# Fitting a helical minibinder to an OB-fold surface

A protein surface that mixes nonpolar side chains, charged groups and exposed backbone asks two things of a binder: cover the nonpolar patches, and compensate the polar groups that lose water in the process. The strands and loops of an OB-fold domain-containing protein from Actinomycetes pose this problem to a 63-residue helical minibinder.

Target sequence: MSTPTLGPDPRPQLSPDSPTPKIKGWICEKCRHPLALPAPWCPLCHGALHDAQWGPSGRVWSSTVLRVPLPGRTPPLMLAYVDLDEGPRVLGHVSSEIVERLHVGERVTLVGASPDGDLLFATE

Starting binder sequence: NKMEEEKEKLKKLIEEFLKKFGVEKDESVKFMLRLFKKGYYKYAYIALSVLIDKDEDIEKEKQ

This is the structural model for those sequences.
Amino acid sequence: MSTPTLGPDPRPQLSPDSPTPKIKGWICEKCRHPLALPAPWCPLCHGALHDAQWGPSGRVWSSTVLRVPLPGRTPPLMLAYVDLDEGPRVLGHVSSEIVERLHVGERVTLVGASPDGDLLFATE
Amino acid sequence: NKMEEEKEKLKKLIEEFLKKFGVEKDESVKFMLRLFKKGYYKYAYIALSVLIDKDEDIEKEKQ
Repeated sequence: MSTPTLGPDPRPQLSPDSPTPKIKGWICEKCRHPLALPAPWCPLCHGALHDAQWGPSGRVWSSTVLRVPLPGRTPPLMLAYVDLDEGPRVLGHVSSEIVERLHVGERVTLVGASPDGDLLFATE
Repeated sequence: NKMEEEKEKLKKLIEEFLKKFGVEKDESVKFMLRLFKKGYYKYAYIALSVLIDKDEDIEKEKQ
């Protein structure tokens, strides 16, 4: 029996309009709050949202190494919330030779997305 | 079934996290909860894992 189909993907998506890795997003015209997920209006001030693109560079806000098996993914998983430069915070996977938690503030760059839809970052 | 079993394990982990670490204002916590509500349990667990480690870092800084 196949896996049940879930609704629309709730994760940030690569921009279809960019020849280089960027995240499709939105920015509030009033307060400039950045978003990586669609919304009917700004969650902070209810202002109108305009199209934007975020990344590719950012800094690690927090990271972990998951060593526990998960279906469809092979541990260890290097994971991070990344504060994109002037943009929103997004969750992704990190490619690195060293399997350790990244330091807070470490520079990373978006390199694409996995076939499973996970954002992929690399250390600089 | 296995899906329901995974959901219940994750629900307990989320409840323990929220009970211990206060949560209303953090956009990353809200994103994790949204994933859980929409049924994306694996990705919600991934998001929770990063949040738990961030909170532990904050606790160590206070000591």

All structures here are predicted, and every judgment of binding is computed from them rather than measured. Each candidate is made from, and compared with, the parent sequence, meaning the best design up to that point. The starting binder has no reliably predicted position on the target.

## The end of helix 3

The first candidate, D57Q, is flagged as making little difference to predicted affinity. It replaces a carboxylate in helix 3 with a neutral amide. Neither version can be placed on the target with confidence, so there are no contacts to compare, and D57 stays.

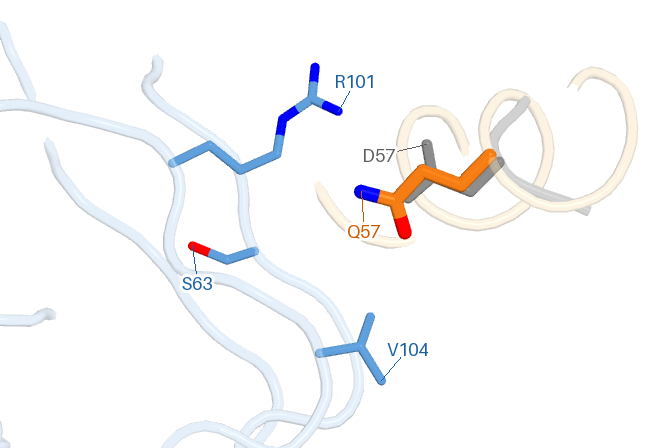
Binder mutation D57Q, with the old side chain in gray, the new one in orange, and target residues S63, R101 and V104 in blue. The close-ups each come from a single predicted structure, whose polar contacts are dashed; the discussion ignores those that don't recur across predictions.

If D53E is tested, it is expected to come out about level with the parent sequence. Glutamate keeps the negative charge and extends it by one methylene group. The binding mode remains undefined, and the mutation is not kept.

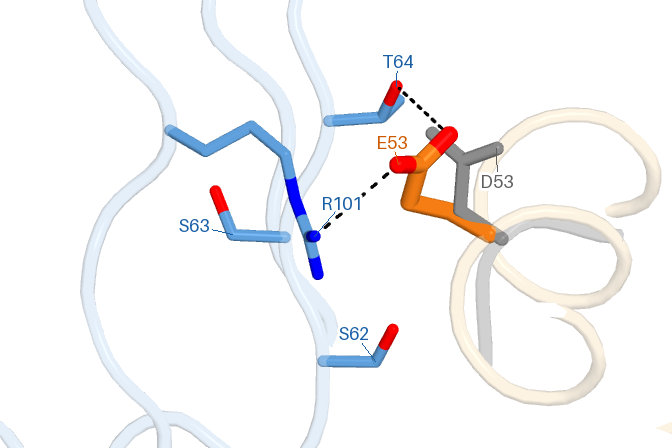
Binder mutation D53E with target S62, S63, T64 and R101.

## Helix 2

The F31E candidate is predicted to bind far more tightly than the parent sequence. The binder now takes up a defined position, although E31, in helix 2, only grazes target P10 and L37. Such light contact does not explain the gain; perhaps the bulky phenylalanine obstructs this arrangement. F31E is carried forward.

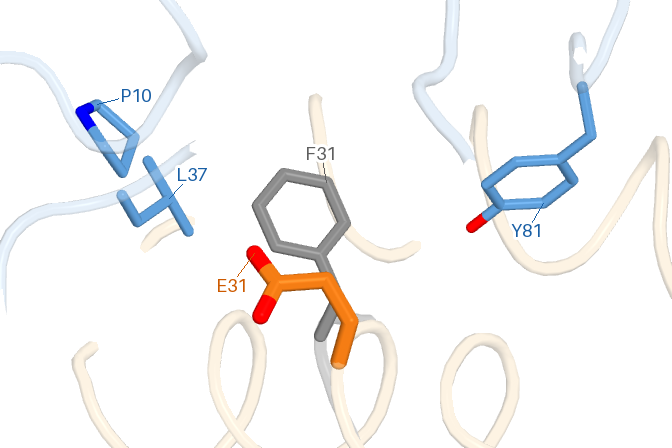
Binder mutation F31E with target P10, L37 and Y81.

## Helix 3 and the loop before it

Under S49P, predicted affinity drops steeply. Binder S49 lies lightly against target T64, L66 and L79, whereas the proline variant has no dependable placement. Proline lacks the backbone NH needed for helical hydrogen bonding, so it probably distorts helix 3. Serine stays.

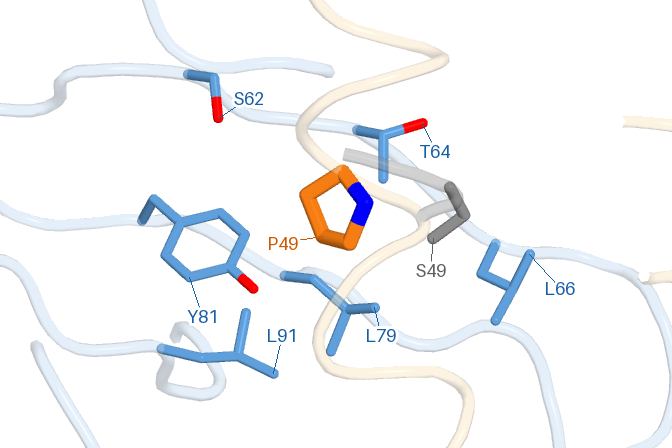
Binder mutation S49P with target residues including T64, L66 and L79.

K54T is flagged for a large predicted loss of affinity. Binder K54 packs against target W61 and S62 and hydrogen-bonds to the W61 backbone. Threonine touches S62 and forms a hydrogen bond there, but appears too short to reach W61. A salt bridge from binder D26 to target R89 also disappears, and the mutation is set aside.

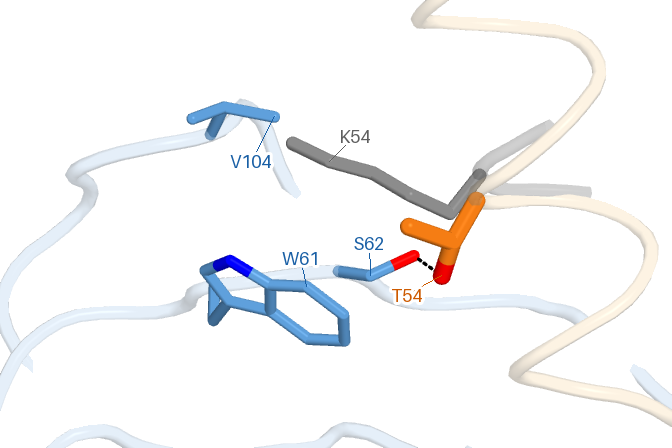
Binder mutation K54T with target W61, S62 and V104.

In a test, Y40V is expected to fall behind the parent sequence. From its loop, binder Y40 rests against target L6 and P10 and hydrogen-bonds to the backbone of G7 and P8. Valine keeps only the P10 contact, and binder Y43 loses its own packing on that proline. Tyrosine probably suits the site because it joins a broad ring to a polar tip, and it is retained.

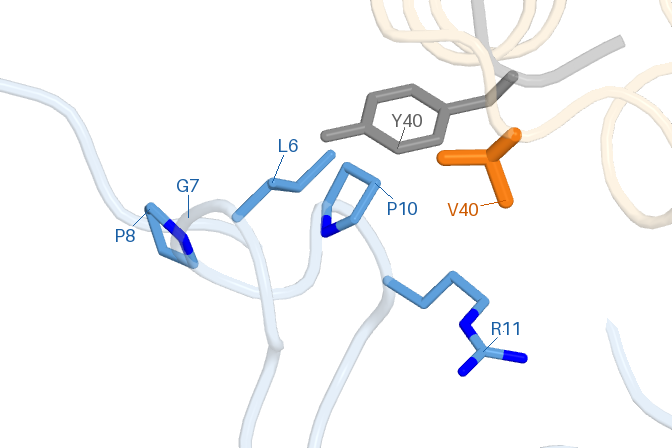
Binder mutation Y40V with target L6, G7, P8, P10 and R11.

The modelled complex with the K54I candidate is less tight than that of the parent sequence. Isoleucine preserves packing on target W61 and S62, but its side chain cannot make the backbone hydrogen bond. Elsewhere, binder V50 gains contact with target A80, binder S28 loses a hydrogen bond to target R89, and binder Y45 leaves target V68. Together, the two replacements suggest that both packing and hydrogen bonding at W61 matter. K54 stays.

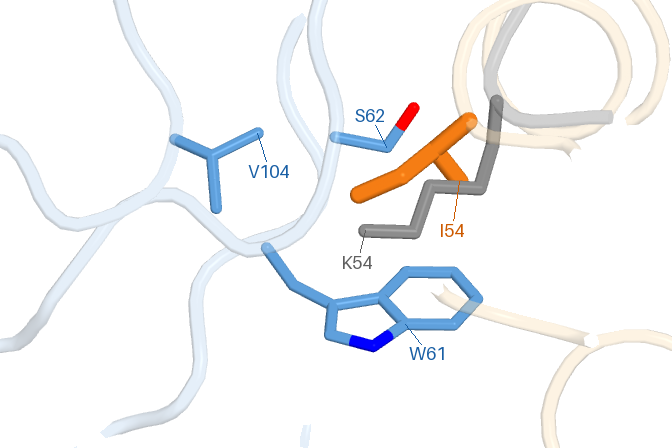
Binder mutation K54I with target W61, S62 and V104.

With K42R, computed affinity moves downward. Binder K42, early in helix 3, hydrogen-bonds to the backbone of target P71 and sits near the positive charge of target R73. Arginine keeps both features and adds packing on target L70, while binder Y45 loses contact with target V68. The larger cation may disturb nearby packing without relieving any repulsion. The parent sequence is unchanged.

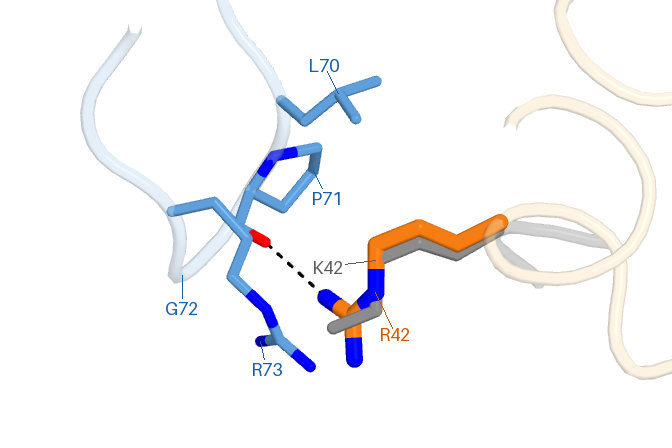
Binder mutation K42R with target L70, P71, G72 and R73.

## Helix 1

M3L is flagged as roughly neutral for predicted affinity and is not kept. Neither side chain makes a lasting contact with the target from helix 1. The salt bridge between binder D26 and target R89 is lost without evident cost, which suggests that its loss alone does not account for the K54T result.

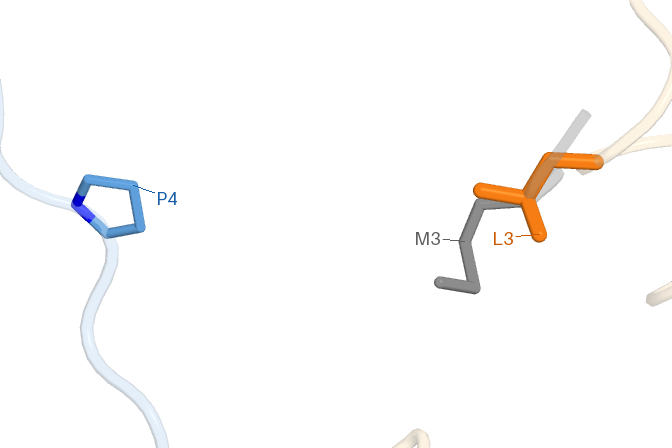
Binder mutation M3L with target P4.

## From the connecting loop along helix 3

G39W is expected to test far behind the parent sequence. Binder G39, in the loop between helices 2 and 3, just brushes target L6; with tryptophan, the binder no longer settles into a reliable position. Glycine may be needed for its small size or for backbone angles that other residues adopt poorly, and it stays.

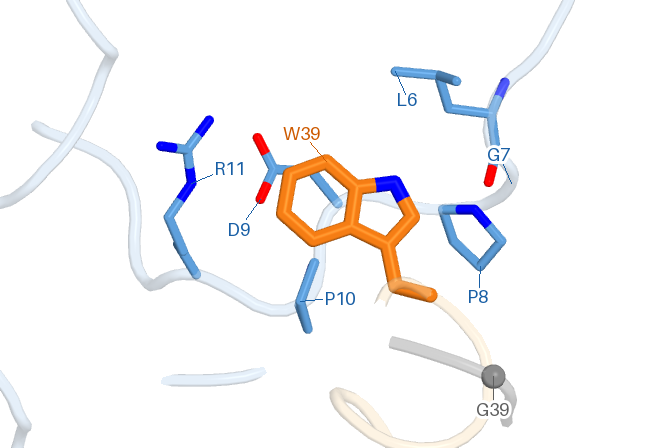
Binder mutation G39W with the target loop from L6 to R11.

The target is predicted to bind the I46E candidate more tightly than the parent sequence. Binder I46 packs against target L70, L79 and L91. Glutamate keeps the L70 and L79 contacts and forms a salt bridge with target R73, although it also approaches the like charge of target D118. Binder K42 gains packing on R73 and a salt bridge to target D116, and binder K38 takes over from Y43 against target P10.

Pairing with the arginine plausibly outweighs the lost packing, so a position among leucines need not be hydrophobic when a countercharge is within reach. I46E joins the parent sequence.

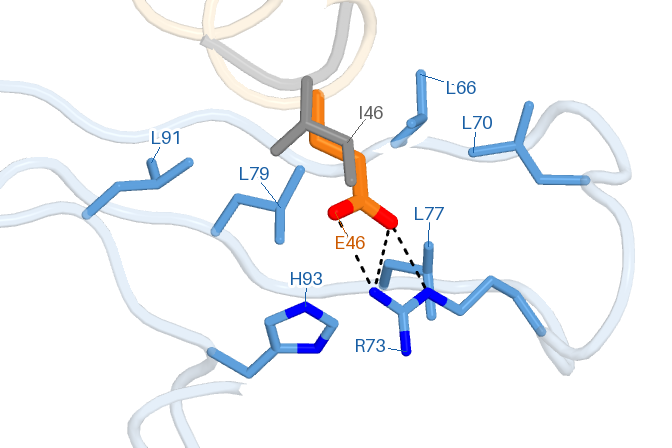
Binder mutation I46E with target residues including L70, R73, L79, L91 and H93.

Under G39L, modelled affinity falls sharply. Glycine's faint contact with target L6 again gives way to a complex with no dependable geometry. Since aliphatic and aromatic replacements behave alike, the likely requirement is glycine's compactness or conformational freedom. G39 remains.

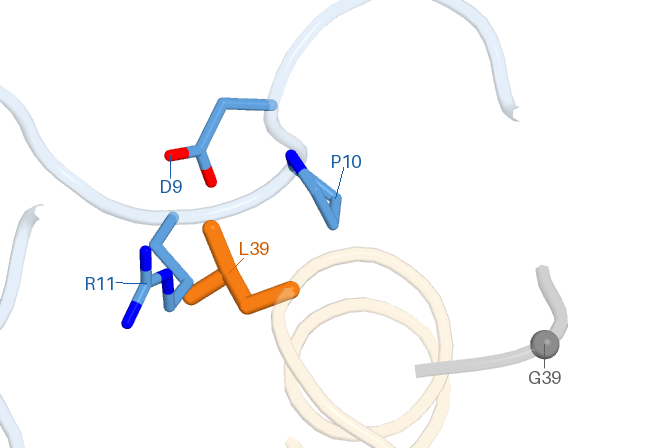
The G39L variant laid onto the earlier design's pose, with target D9, P10 and R11.

A47V is flagged for a predicted loss of affinity. Both side chains pack against target Y81, but valine shifts the surrounding contacts. Binder V50 leaves target S63, and binder Y43 loses a hydrogen bond to target D116 while replacing binder K38 against target P10. The branched side chain may keep helix 3 from seating as closely, and alanine is kept.

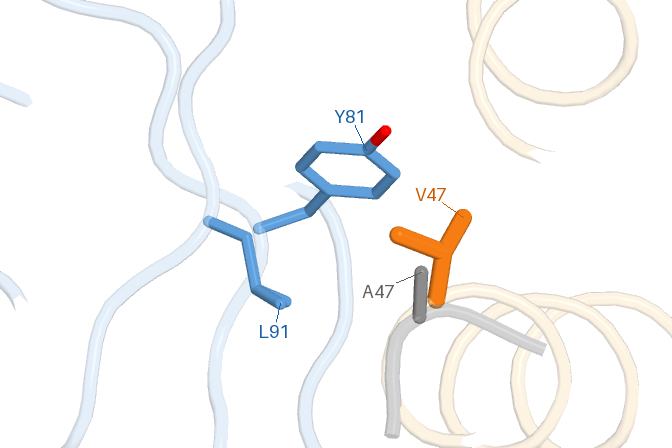
Binder mutation A47V with target Y81 and L91.

If tested, D53L is predicted to finish about even with the parent sequence. Binder D53 hydrogen-bonds to target T64 and forms a salt bridge with target R101; leucine retains only the packing against both. Binder K38 and Y43 shift as they do in A47V. The aspartate's polar contacts may do little more than repay the cost of shedding water. D53 stays.

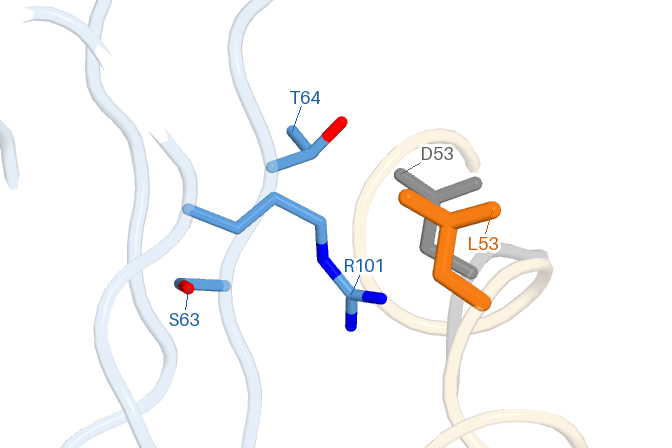
Binder mutation D53L with target S63, T64 and R101.

The Y41F candidate is modelled to bind about as tightly as the parent sequence and is not adopted. With or without its hydroxyl, this helix 3 ring has no persistent target contact. The hydrogen bond from binder Y43 to target D116 is lost here too, so it appears dispensable.

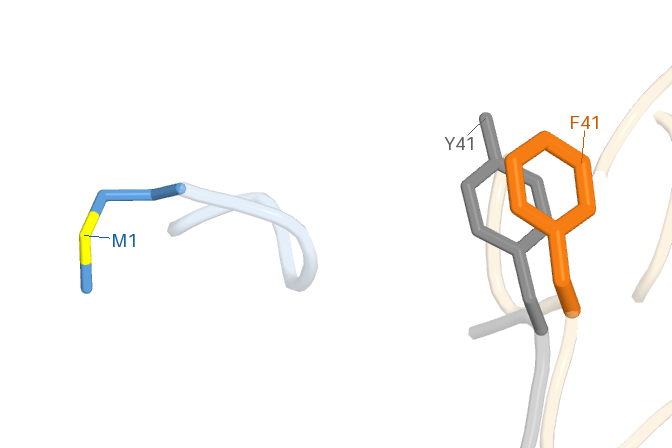
Binder mutation Y41F with target M1.

## Across the three helices

With S28I, predicted affinity moves far downward. Binder S28, in helix 2, lies against target Y81, whereas isoleucine finds no consistent partner. New contacts join binder E6 to target P71, binder Y40 to target D9, and binder E46 to target H93, while binder K42 and Y43 both release target D116. Such scattered changes suggest that the larger side chain shifts the whole binder. Serine is retained.

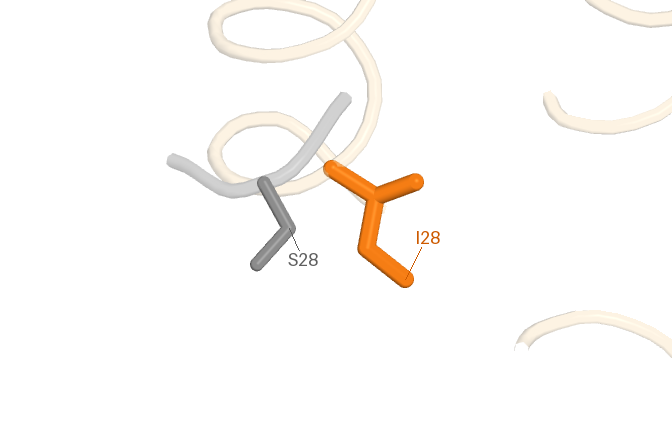
Binder mutation S28I, with the old binder laid onto the new pose and no target residue near enough to draw.

D55Y is flagged for a large predicted gain in affinity. Neither residue at this helix 3 position touches the target consistently. Binder Y43 replaces K38 against target P10, and binder K42 and Y43 lose their bonds to target D116. These contacts do not explain the gain, though an indirect effect on the helix is possible. D55Y is carried forward.

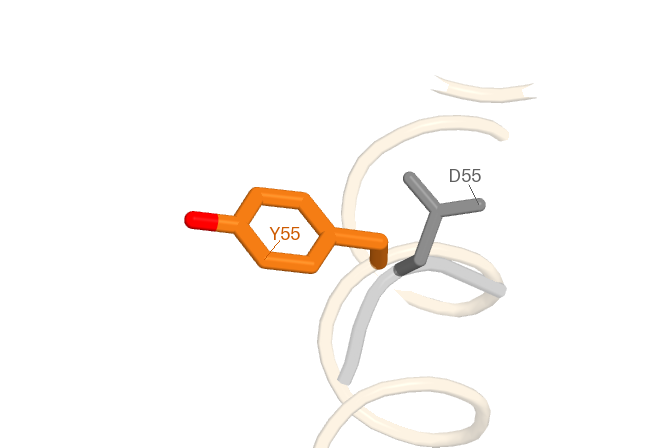
Binder mutation D55Y, with no target residue near enough to draw.

A candidate combining Y43Q, E46V and K54E is expected to come out far behind the parent sequence. In the parent, binder Y43 packs against target P10 and R11 and hydrogen-bonds to R11, binder E46 pairs with target R73, and binder K54 holds the backbone of target W61. With all three replaced, no reliable binding mode remains. Removing anchors along the length of helix 3 is a likely cause, but the individual effects cannot be separated. None of the mutations is kept.

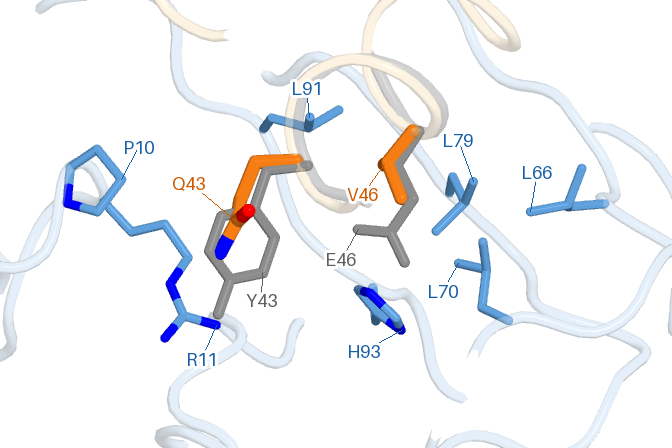
Binder mutations E46V and Y43Q with target residues including P10, R11, L70 and L79.

The candidate carrying E6L, L35W and K42V is predicted to form a tighter complex than the parent sequence. Binder L6 packs against target L70 and P71, where glutamate makes no lasting contact. Binder W35 keeps leucine's contact with target P10 and extends to R11 and L91. Binder V42 gives up the hydrogen bond to the target P71 backbone, but packs on L70, P71 and R73 without placing a positive charge beside the arginine.

Elsewhere, binder M3 meets target P71, binder D26 pairs with target R89, and binder E31 hydrogen-bonds to target Y81. Binder Y45 and E46 lose packing on target V68 and L70, respectively. Wider nonpolar coverage and reduced repulsion may both help, but no single mutation can take the credit. All three are kept.

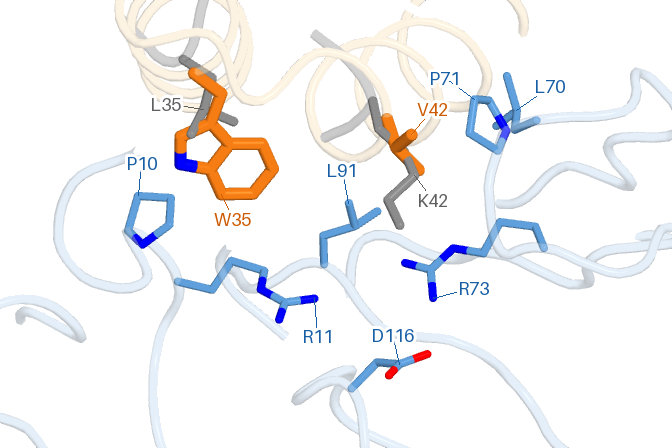
Binder mutations K42V and L35W with target residues including P10, R11, L70, P71, R73 and L91.

## The whole interface

The best design of the series carries E6L, F31E, L35W, K42V, I46E and D55Y. It ranks far above the start in predicted binding, and its interface is modelled with confidence.

Final binder sequence: NKMEELKEKLKKLIEEFLKKFGVEKDESVKEMLRWFKKGYYVYAYEALSVLIDKYEDIEKEKQ

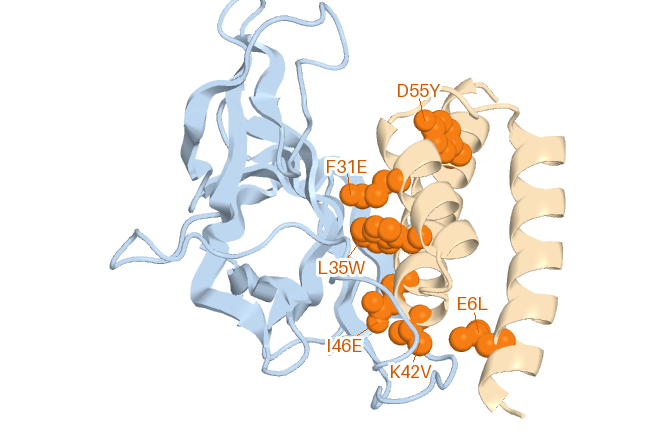
The final complex, with the target in pale blue, the binder in pale orange, and side chains that differ from the start as orange spheres.

## What this target asks of a binder

The predictions favor a binder that lays helix 3 across the target's strands. Binder V50 is central, touching target S62 through T64 and L79 through Y81, with binder Y45 and L51 extending the nonpolar face; none of these three is varied here. Around them, the favored side chains combine packing with a polar bond: tyrosine at 40 for the target's G7 and P8 backbone, glutamate at 46 for target R73, and lysine at 54 for target W61.

The models also prefer glutamate to phenylalanine at binder position 31 and tyrosine to aspartate at 55, for reasons the contacts leave open. As a group, leucine at 6, tryptophan at 35 and valine at 42 suit the target loops around P10 and P71. Binder positions 3, 41 and 53 tolerate the replacements tried.

Elsewhere on the binder, the predictions favor small residues: serine at 28, glycine at 39 and alanine at 47. They argue against added bulk at those positions, proline at 49 within the main binding helix, arginine at 42 beside target R73, and replacements at 40 or 54 that give up hydrogen bonds to the target's backbone.